# Editing a nanobody against a Tox-REase-5 protein

The target is a Tox-REase-5 domain-containing protein from Methylocystis heyeri, possibly a single domain of it.

Target sequence: MIEAKGPGYAWRLKAGKKFEEEMRDEVMKQANRHVGAAPSRDTEWFFAEPEAAEAVRQWFEADERFKRIKIFVVPPELW

Starting nanobody, numbered sequentially along the chain: QVQLVESGGGSAQPGGSLRLSCAVSGSTSGIKIYGWFRQAPGKQRELVARIFRGDGETNYADSVKGRFTISRDNGWNTVYLQSNSLKPEDSAVYYCNVAKAQPGNPILPPYWGQGTQVTVSS

Folding the sequences together gives this model.
């Protein structure tokens, strides 16, 4: 399972608690769909923004369901 | 060190086709994304297509959707761009690239080929 998250996520982490909570909810719902759809396949998430990748990595590490999701940062010029 | 060599460029008539190839060799462990970019004179380099190694998902620029197809051989030694229904605005130098990635690591610099010219006559 591949997920590609381009620019436009990291600002939510700085824009206030409401925006961060909405981002987290979207991301966790999407992660749950990925794990449910492909429980035996590798799940890889690619981010353009390191800050977004780090926040999502911390959220996933706190949840046993998502510990197998690998998170990568990719150079922004490739987005 | 990854080496990338593009080929298959040249001249075409409008409505014609070209198949670009990119030979990928060297230290290829860790490559996660393969891509084609292009640059016309006086313009910035832009994404054309990319393919993810994991499950082979692809992304295309809107300007080429339905006309161009990125693909690869089974071993990921060659990546292709089948460029159909060519238009004069597709004229550019086409570059292939690869990106390596590791979980939790800093951004790794991508590797680029030297480019191959595509010229579509008007």

Every structure here is computed rather than measured, so read each effect on binding as a prediction.

## 1. F52W

True or false: F52W strengthens binding to the target.

Prediction: False; binding is essentially unchanged.

The binder's F52, in CDR2, rests against target I2 and F46. Tryptophan keeps both and reaches A4 and W79, but binder residues I33, R50 and E57 each lose a packing contact. The larger ring seems to trade contacts with its neighbors. The starting design remains the parent, the best design so far.

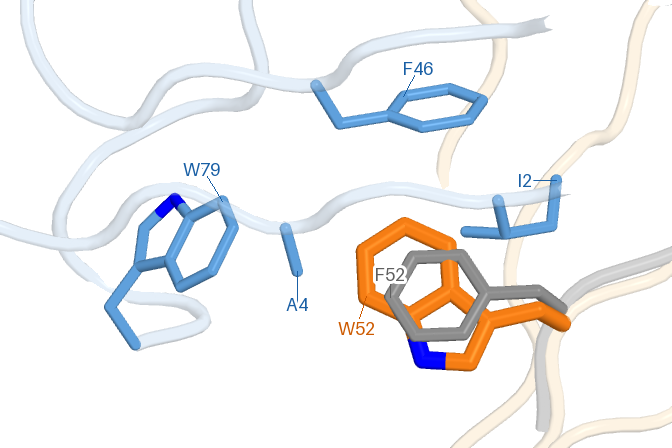
F52W with the old side chain in gray, the new one in orange, and target I2, A4, F46 and W79 in blue. Each close-up shows one of several predicted models, with close polar atoms joined by dashes; the text counts only contacts that most of the models share.

## 2. I33W

Evaluate the effect of I33W on the binder's affinity for the target.

Prediction: Affinity decreases sharply.

In CDR1, I33 lies against target F46 and V74, a hydrophobic setting that suits isoleucine. With tryptophan, no reliable complex emerges. The ring may be too bulky for the space, and the edit is dropped.

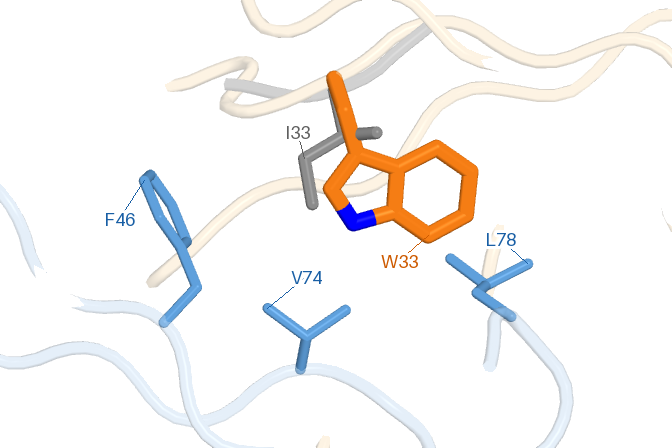
I33W overlaid on the parent's pose, near target F46, V74 and L78.

## 3. F52L, D55E, I107L, L108G

Is the variant carrying F52L, D55E, I107L and L108G an improvement on the parent?

Prediction: No, a large step backward.

In the parent's CDR2, F52 meets target I2 and F46, and D55 hydrogen-bonds to the I2 backbone. In CDR3, I107 covers target P50, V73 and P75, while L108 grazes P75. The variant has no dependable pose. Disturbing both loops may be too much, but no single edit can be blamed, and none is kept.

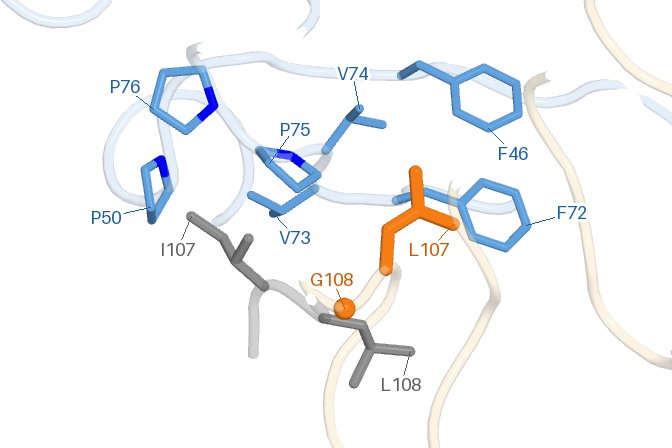
I107L and L108G overlaid on the parent's pose, near target F46, P50, F72, V73 and P75.

## 4. I33P, G54L, E57W, I107N

Are I33P, G54L, E57W and I107N together likely to make the binder stickier toward the target?

Prediction: No, likely far less sticky.

Proline constrains the backbone at binder position 33, and asparagine puts a polar group where I107 meets nonpolar target side chains. The other edits add bulk near target I2. Any of these could explain why the variant finds no convincing pose, and the parent stays.

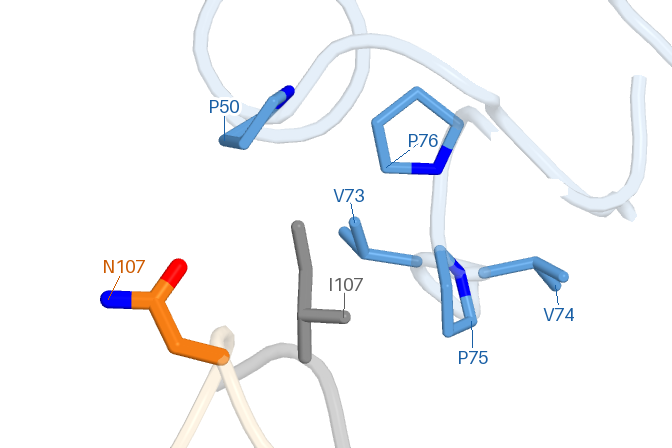
I107N overlaid on the parent's pose, near target P50, V73, V74, P75 and P76.

## 5. A99K

Does A99K make this nanobody a weaker binder of the target?

Prediction: Yes, a much weaker binder.

A99, in CDR3, only brushes target L78. Lysine brings a long, charged side chain to this hydrophobic spot, and the modeled binding mode becomes uncertain. The cost of burying a charge is a plausible reason. Alanine stays.

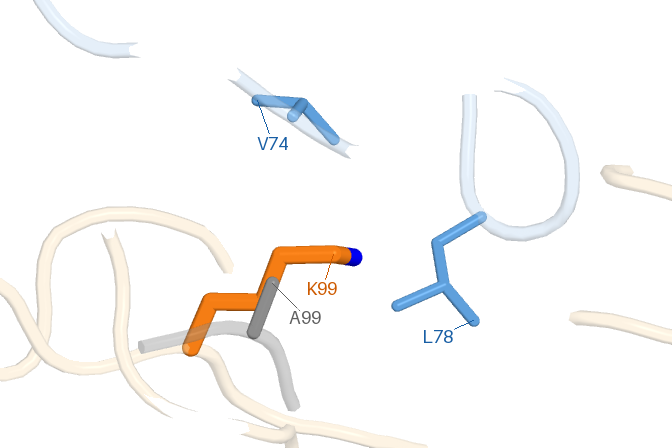
A99K beside target V74 and L78.

## 6. R50L, N97M, A101M, Q102S

Would a variant with R50L, N97M, A101M and Q102S bind more weakly than the parent, or more strongly?

Prediction: Much more weakly, most likely.

The binder's R50 hydrogen-bonds to the backbone of target L78 and leans on W79. Leucine's side chain cannot make that bond. Meanwhile, methionines enlarge binder positions 97 and 101, beside target L78 and F72, and serine shortens the peripheral Q102. No trustworthy pose results, the causes cannot be separated, and all four edits are discarded.

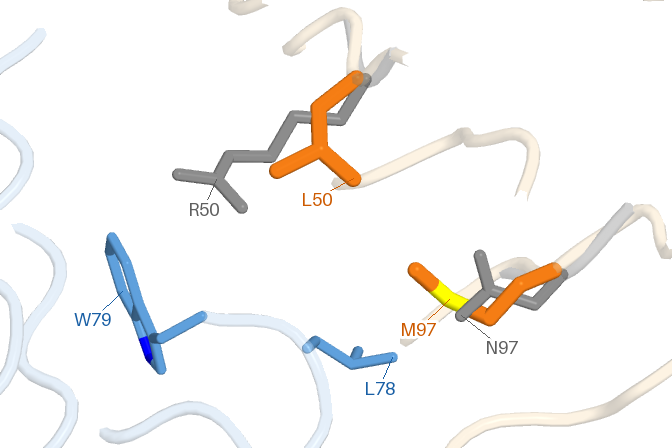
R50L and N97M overlaid on the parent's pose, near target L78 and W79.

## 7. I107Q

True or false: I107Q strengthens binding to the target.

Prediction: False; binding gets weaker.

Glutamine keeps isoleucine's contacts with target V73 and P75 and adds a hydrogen bond to the V74 backbone, but loses P50. The new bond apparently does not make up for the hydrophobic packing given away, so I107 stays.

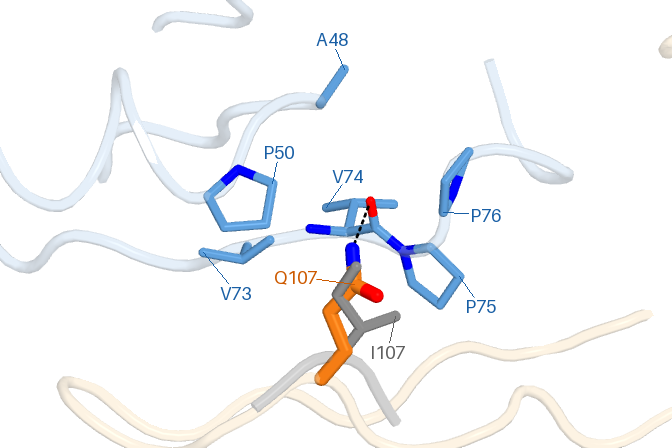
I107Q among target A48, P50, V73, V74, P75 and P76.

## 8. I33T

How does I33T affect the binder's affinity for the target?

Prediction: Affinity falls steeply.

Threonine branches like isoleucine, but it is smaller and brings a hydroxyl toward target F46 and V74. The complex can no longer be modeled with confidence, and the edit is dropped. Taken with I33W, this suggests that the position needs a medium-sized hydrophobic side chain.

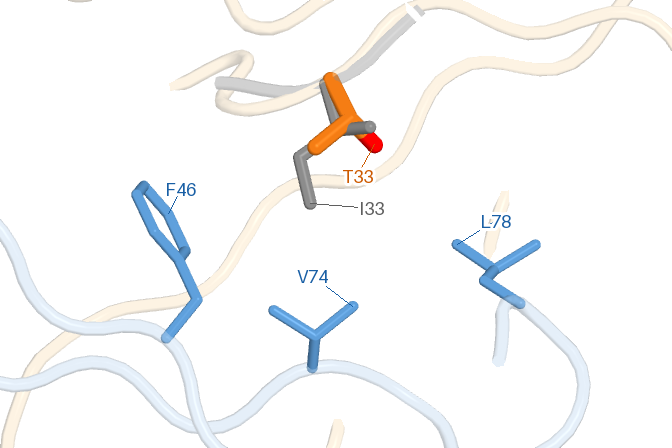
I33T overlaid on the parent's pose, near target F46, V74 and L78.

## 9. I33V, R50F, G54A, A101V

Does the combination of I33V, R50F, G54A and A101V improve on the parent?

Prediction: No, it is a major step backward.

Valine shortens the side chain facing target F46, and phenylalanine removes R50's hydrogen bond to target L78. Binder positions 54 and 101 both grow a little. No credible pose emerges, so the parent stands. Both variants that replace R50 fare badly, though neither tests it alone.

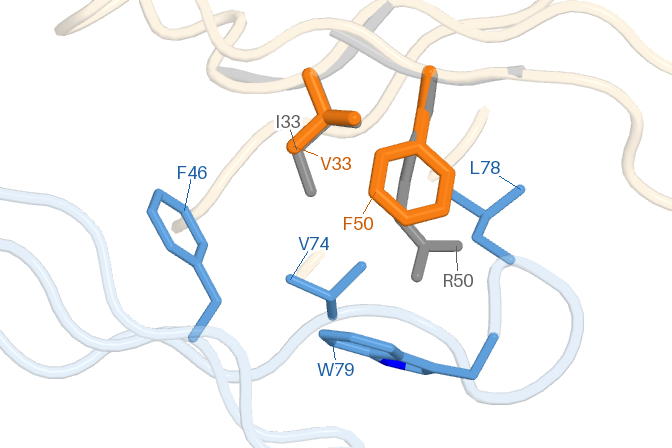
R50F and I33V overlaid on the parent's pose, near target F46, V74, L78 and W79.

## 10. E57Y

Is E57Y likely to make the binder stickier toward the target?

Prediction: No, likely unchanged.

E57, in CDR2, touches target I2. Tyrosine holds that contact and extends to A4, yet the added surface brings no predicted gain. This position appears to tolerate quite different side chains. The edit is not kept.

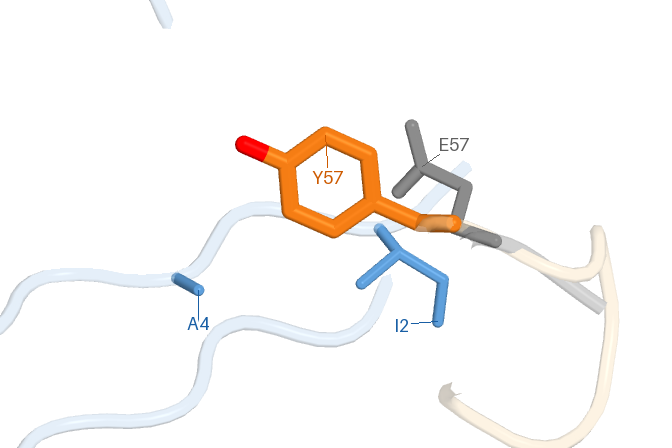
E57Y beside target I2 and A4.

## 11. N105G

Does N105G make this nanobody a weaker binder of the target?

Prediction: Not weaker; stronger, in fact.

N105, in CDR3, barely reaches target V73, and glycine makes no lasting contact. The gains appear elsewhere: binder E57 hydrogen-bonds to the target I2 backbone, and binder P103 meets target K70. Glycine's backbone freedom may let the loop settle differently. This variant becomes the parent.

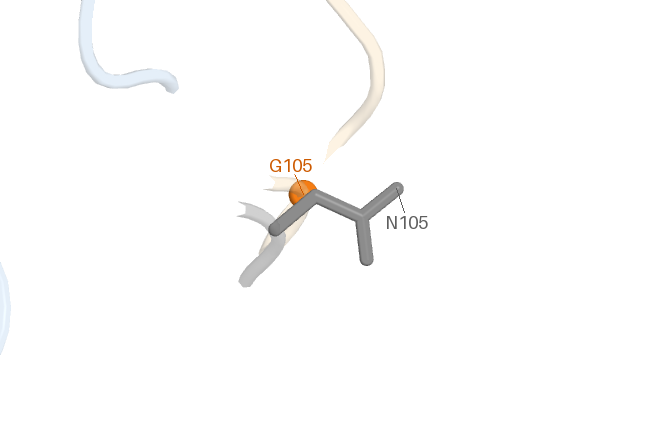
N105G, with no target residue close enough to be drawn.

## 12. F52L, D55I, N97F, P103L

Would F52L, D55I, N97F and P103L together weaken or strengthen binding relative to the parent?

Prediction: Weaken it greatly, most likely.

These edits remove the ring against target I2 and F46, replace an aspartate now hydrogen-bonded to the target M1 backbone, add bulk near target L78, and swap out a proline touching target K70 and F72. The pose becomes unreliable and the parent stays. As in variant 3, F52L is only one suspect.

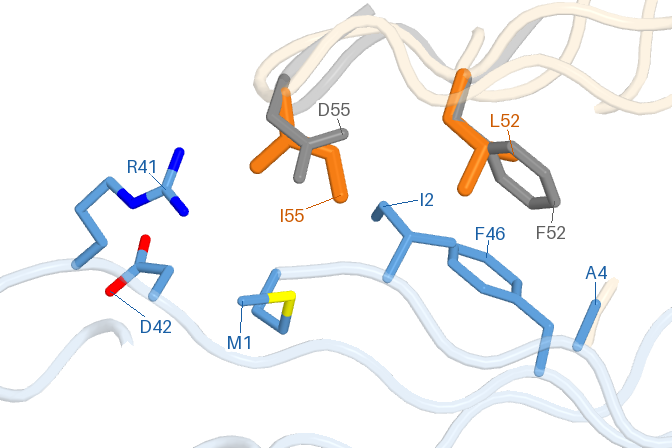
F52L and D55I overlaid on the parent's pose, near target M1, I2, A4 and F46.

## 13. I33L, E57R, A99L, Q102E

True or false: I33L, E57R, A99L and Q102E together strengthen binding.

Prediction: True, binding improves.

L33 keeps the contact with target F46. R57 retains the hydrogen bond to the target I2 backbone and adds a salt bridge to target E3. L99 packs against target P75 and L78, suggesting that charge, more than size, was lysine's problem there. E102 makes no stable contact.

Elsewhere, binder R50 gains a bond to the target W79 backbone and I107 meets target F72, while D55 loses its bond to target M1 and P103 loses its packing. No edit can claim the credit alone, and all four enter the new parent.

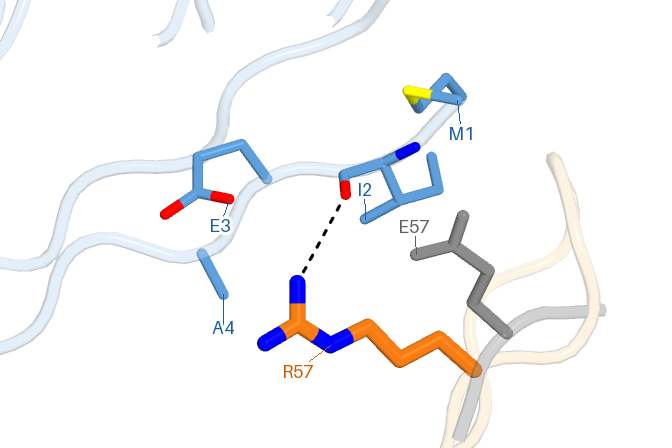
E57R beside target M1, I2, E3 and A4.

## 14. P109R

Evaluate the effect of P109R on the binder's affinity for the target.

Prediction: Affinity increases.

Neither proline nor arginine holds a contact at this CDR3 position. However, binder P106 and I107 now pack against target V73, and P106 forms a backbone-to-backbone hydrogen bond with it. Removing proline may free the loop to lie along that strand.

The gain comes despite losing D55's bond to target I2, R57's salt bridge to target E3 and L99's packing on target L78. P109R is carried forward.

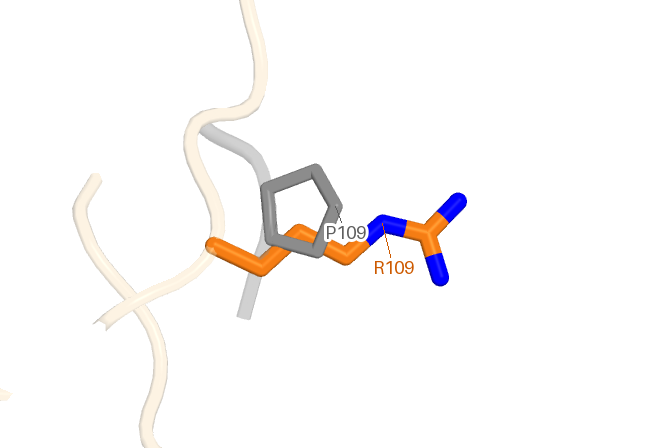
P109R, with no target residue near enough to be shown.

## 15. A101D

Is the A101D variant an improvement on the parent?

Prediction: No, roughly equal.

Aspartate sits against target F72 just as alanine does, and binder I107 picks up a contact with target P75. A charge seems tolerable at this CDR3 position, perhaps because it can stay exposed to water. Alanine is retained.

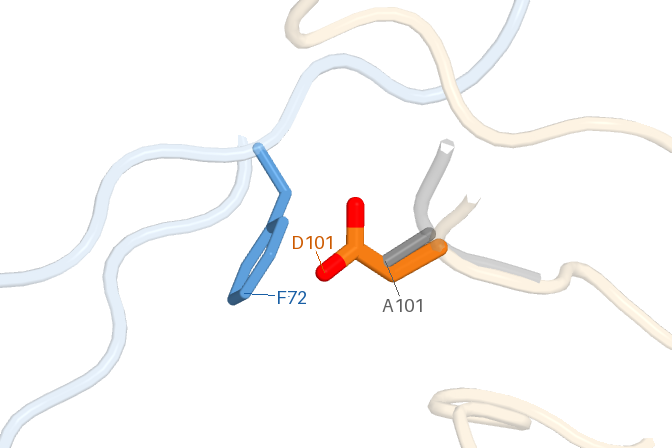
A101D beside target F72.

## 16. D55T

Is D55T likely to make the binder stickier toward the target?

Prediction: No, likely about as sticky as before.

By now, D55 simply rests against target I2. Threonine does the same and also touches M1, but that contact at the tip of the target chain seems to count for little. The parent is unchanged.

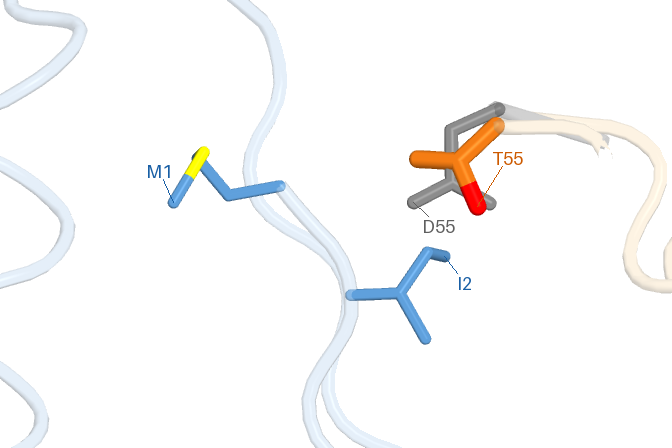
D55T beside target M1 and I2.

## 17. D55N

Does D55N make this nanobody a weaker binder of the target?

Prediction: Not weaker, just equivalent.

Asparagine keeps aspartate's approximate shape and its contact with target I2. Together with D55T, this suggests that the negative charge is dispensable in this parent. With nothing gained, D55 stays.

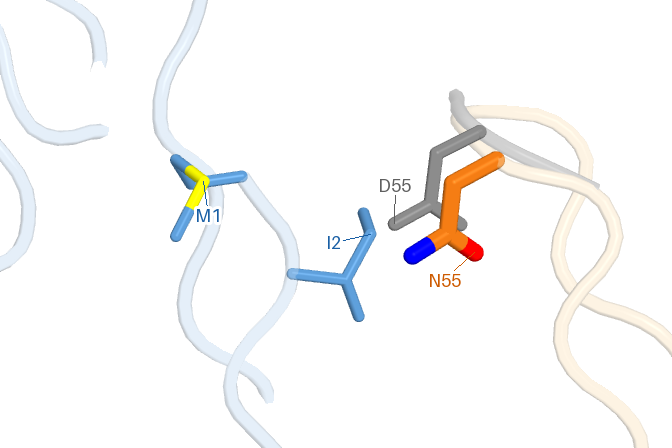
D55N beside target M1 and I2.

## 18. L33I, D55N, R57E, G105N

Would a variant with L33I, D55N, R57E and G105N bind more weakly than the parent, or more strongly?

Prediction: Probably neither; roughly equal.

Three of these edits restore starting residues. I33 still meets target F46, N55 still meets target I2, and N105 has no steady partner. E57 loses arginine's hydrogen bond to the target I2 backbone, and binder P106 loses its packing on target V73.

The parent stays, but the tie suggests that the retained A99L, Q102E and P109R may carry much of the predicted progress.

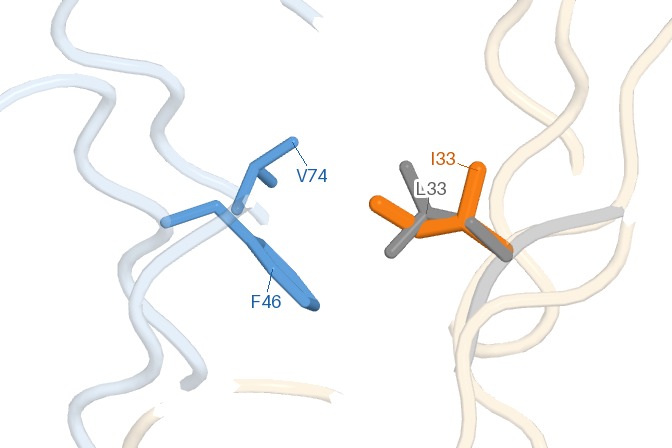
L33I beside target F46 and V74.

## 19. F52Y

True or false: F52Y strengthens binding to the target.

Prediction: False; binding stays about the same.

Tyrosine packs against target I2 and F46 just as phenylalanine does, and its hydroxyl adds no new bond. The ring appears to do the work, so F52 stays.

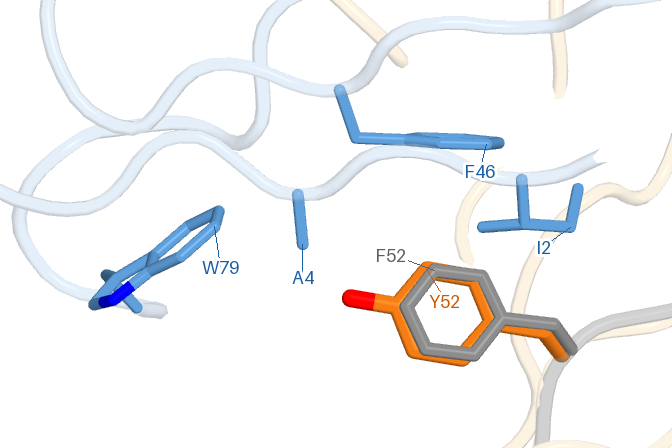
F52Y among target I2, A4, F46 and W79.

## What this target wants from a binder

The best design is variant 14, which carries I33L, E57R, A99L, Q102E, N105G and P109R. It is predicted to bind far better than the starting design, with a confidently modeled interface.

Final sequence: QVQLVESGGGSAQPGGSLRLSCAVSGSTSGIKLYGWFRQAPGKQRELVARIFRGDGRTNYADSVKGRFTISRDNGWNTVYLQSNSLKPEDSAVYYCNVLKAEPGGPILRPYWGQGTQVTVSS

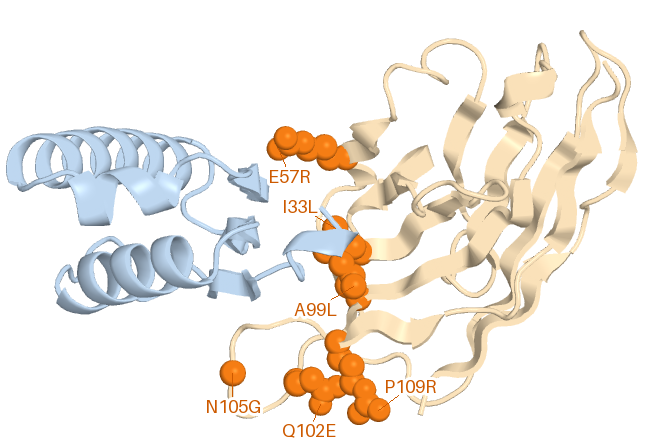
The final complex, with the target in pale blue, the binder in pale orange and side chains that differ from the start as orange spheres.

The predictions favor hydrophobic coverage of target I2, F46, F72 to V74, and L78. On the binder, that means isoleucine or leucine at 33 and an aromatic ring at 52, both against target F46. It also means nonpolar residues at 99 and 107, where leucine and isoleucine end up against target V74 and V73. Binder F37, P110 and W112 surround target L78, though none is tested by an edit.

Polar contacts frame this surface. Binder K32 forms a salt bridge with target E44, and R50 hydrogen-bonds to the backbone of target L78 and W79. In CDR3, P106 and L108 make backbone hydrogen bonds with target V73, and L108 also packs against target F46, F72 and V73. Edits that make no direct contact, such as P109R, can help, probably by changing how this loop sits.

Binder positions 55, 57 and 101 accept some variety with little predicted effect. The predictions argue against tryptophan or threonine at 33, lysine at 99 and glutamine at 107, and, less conclusively, against replacing R50 or giving up the ring at 52.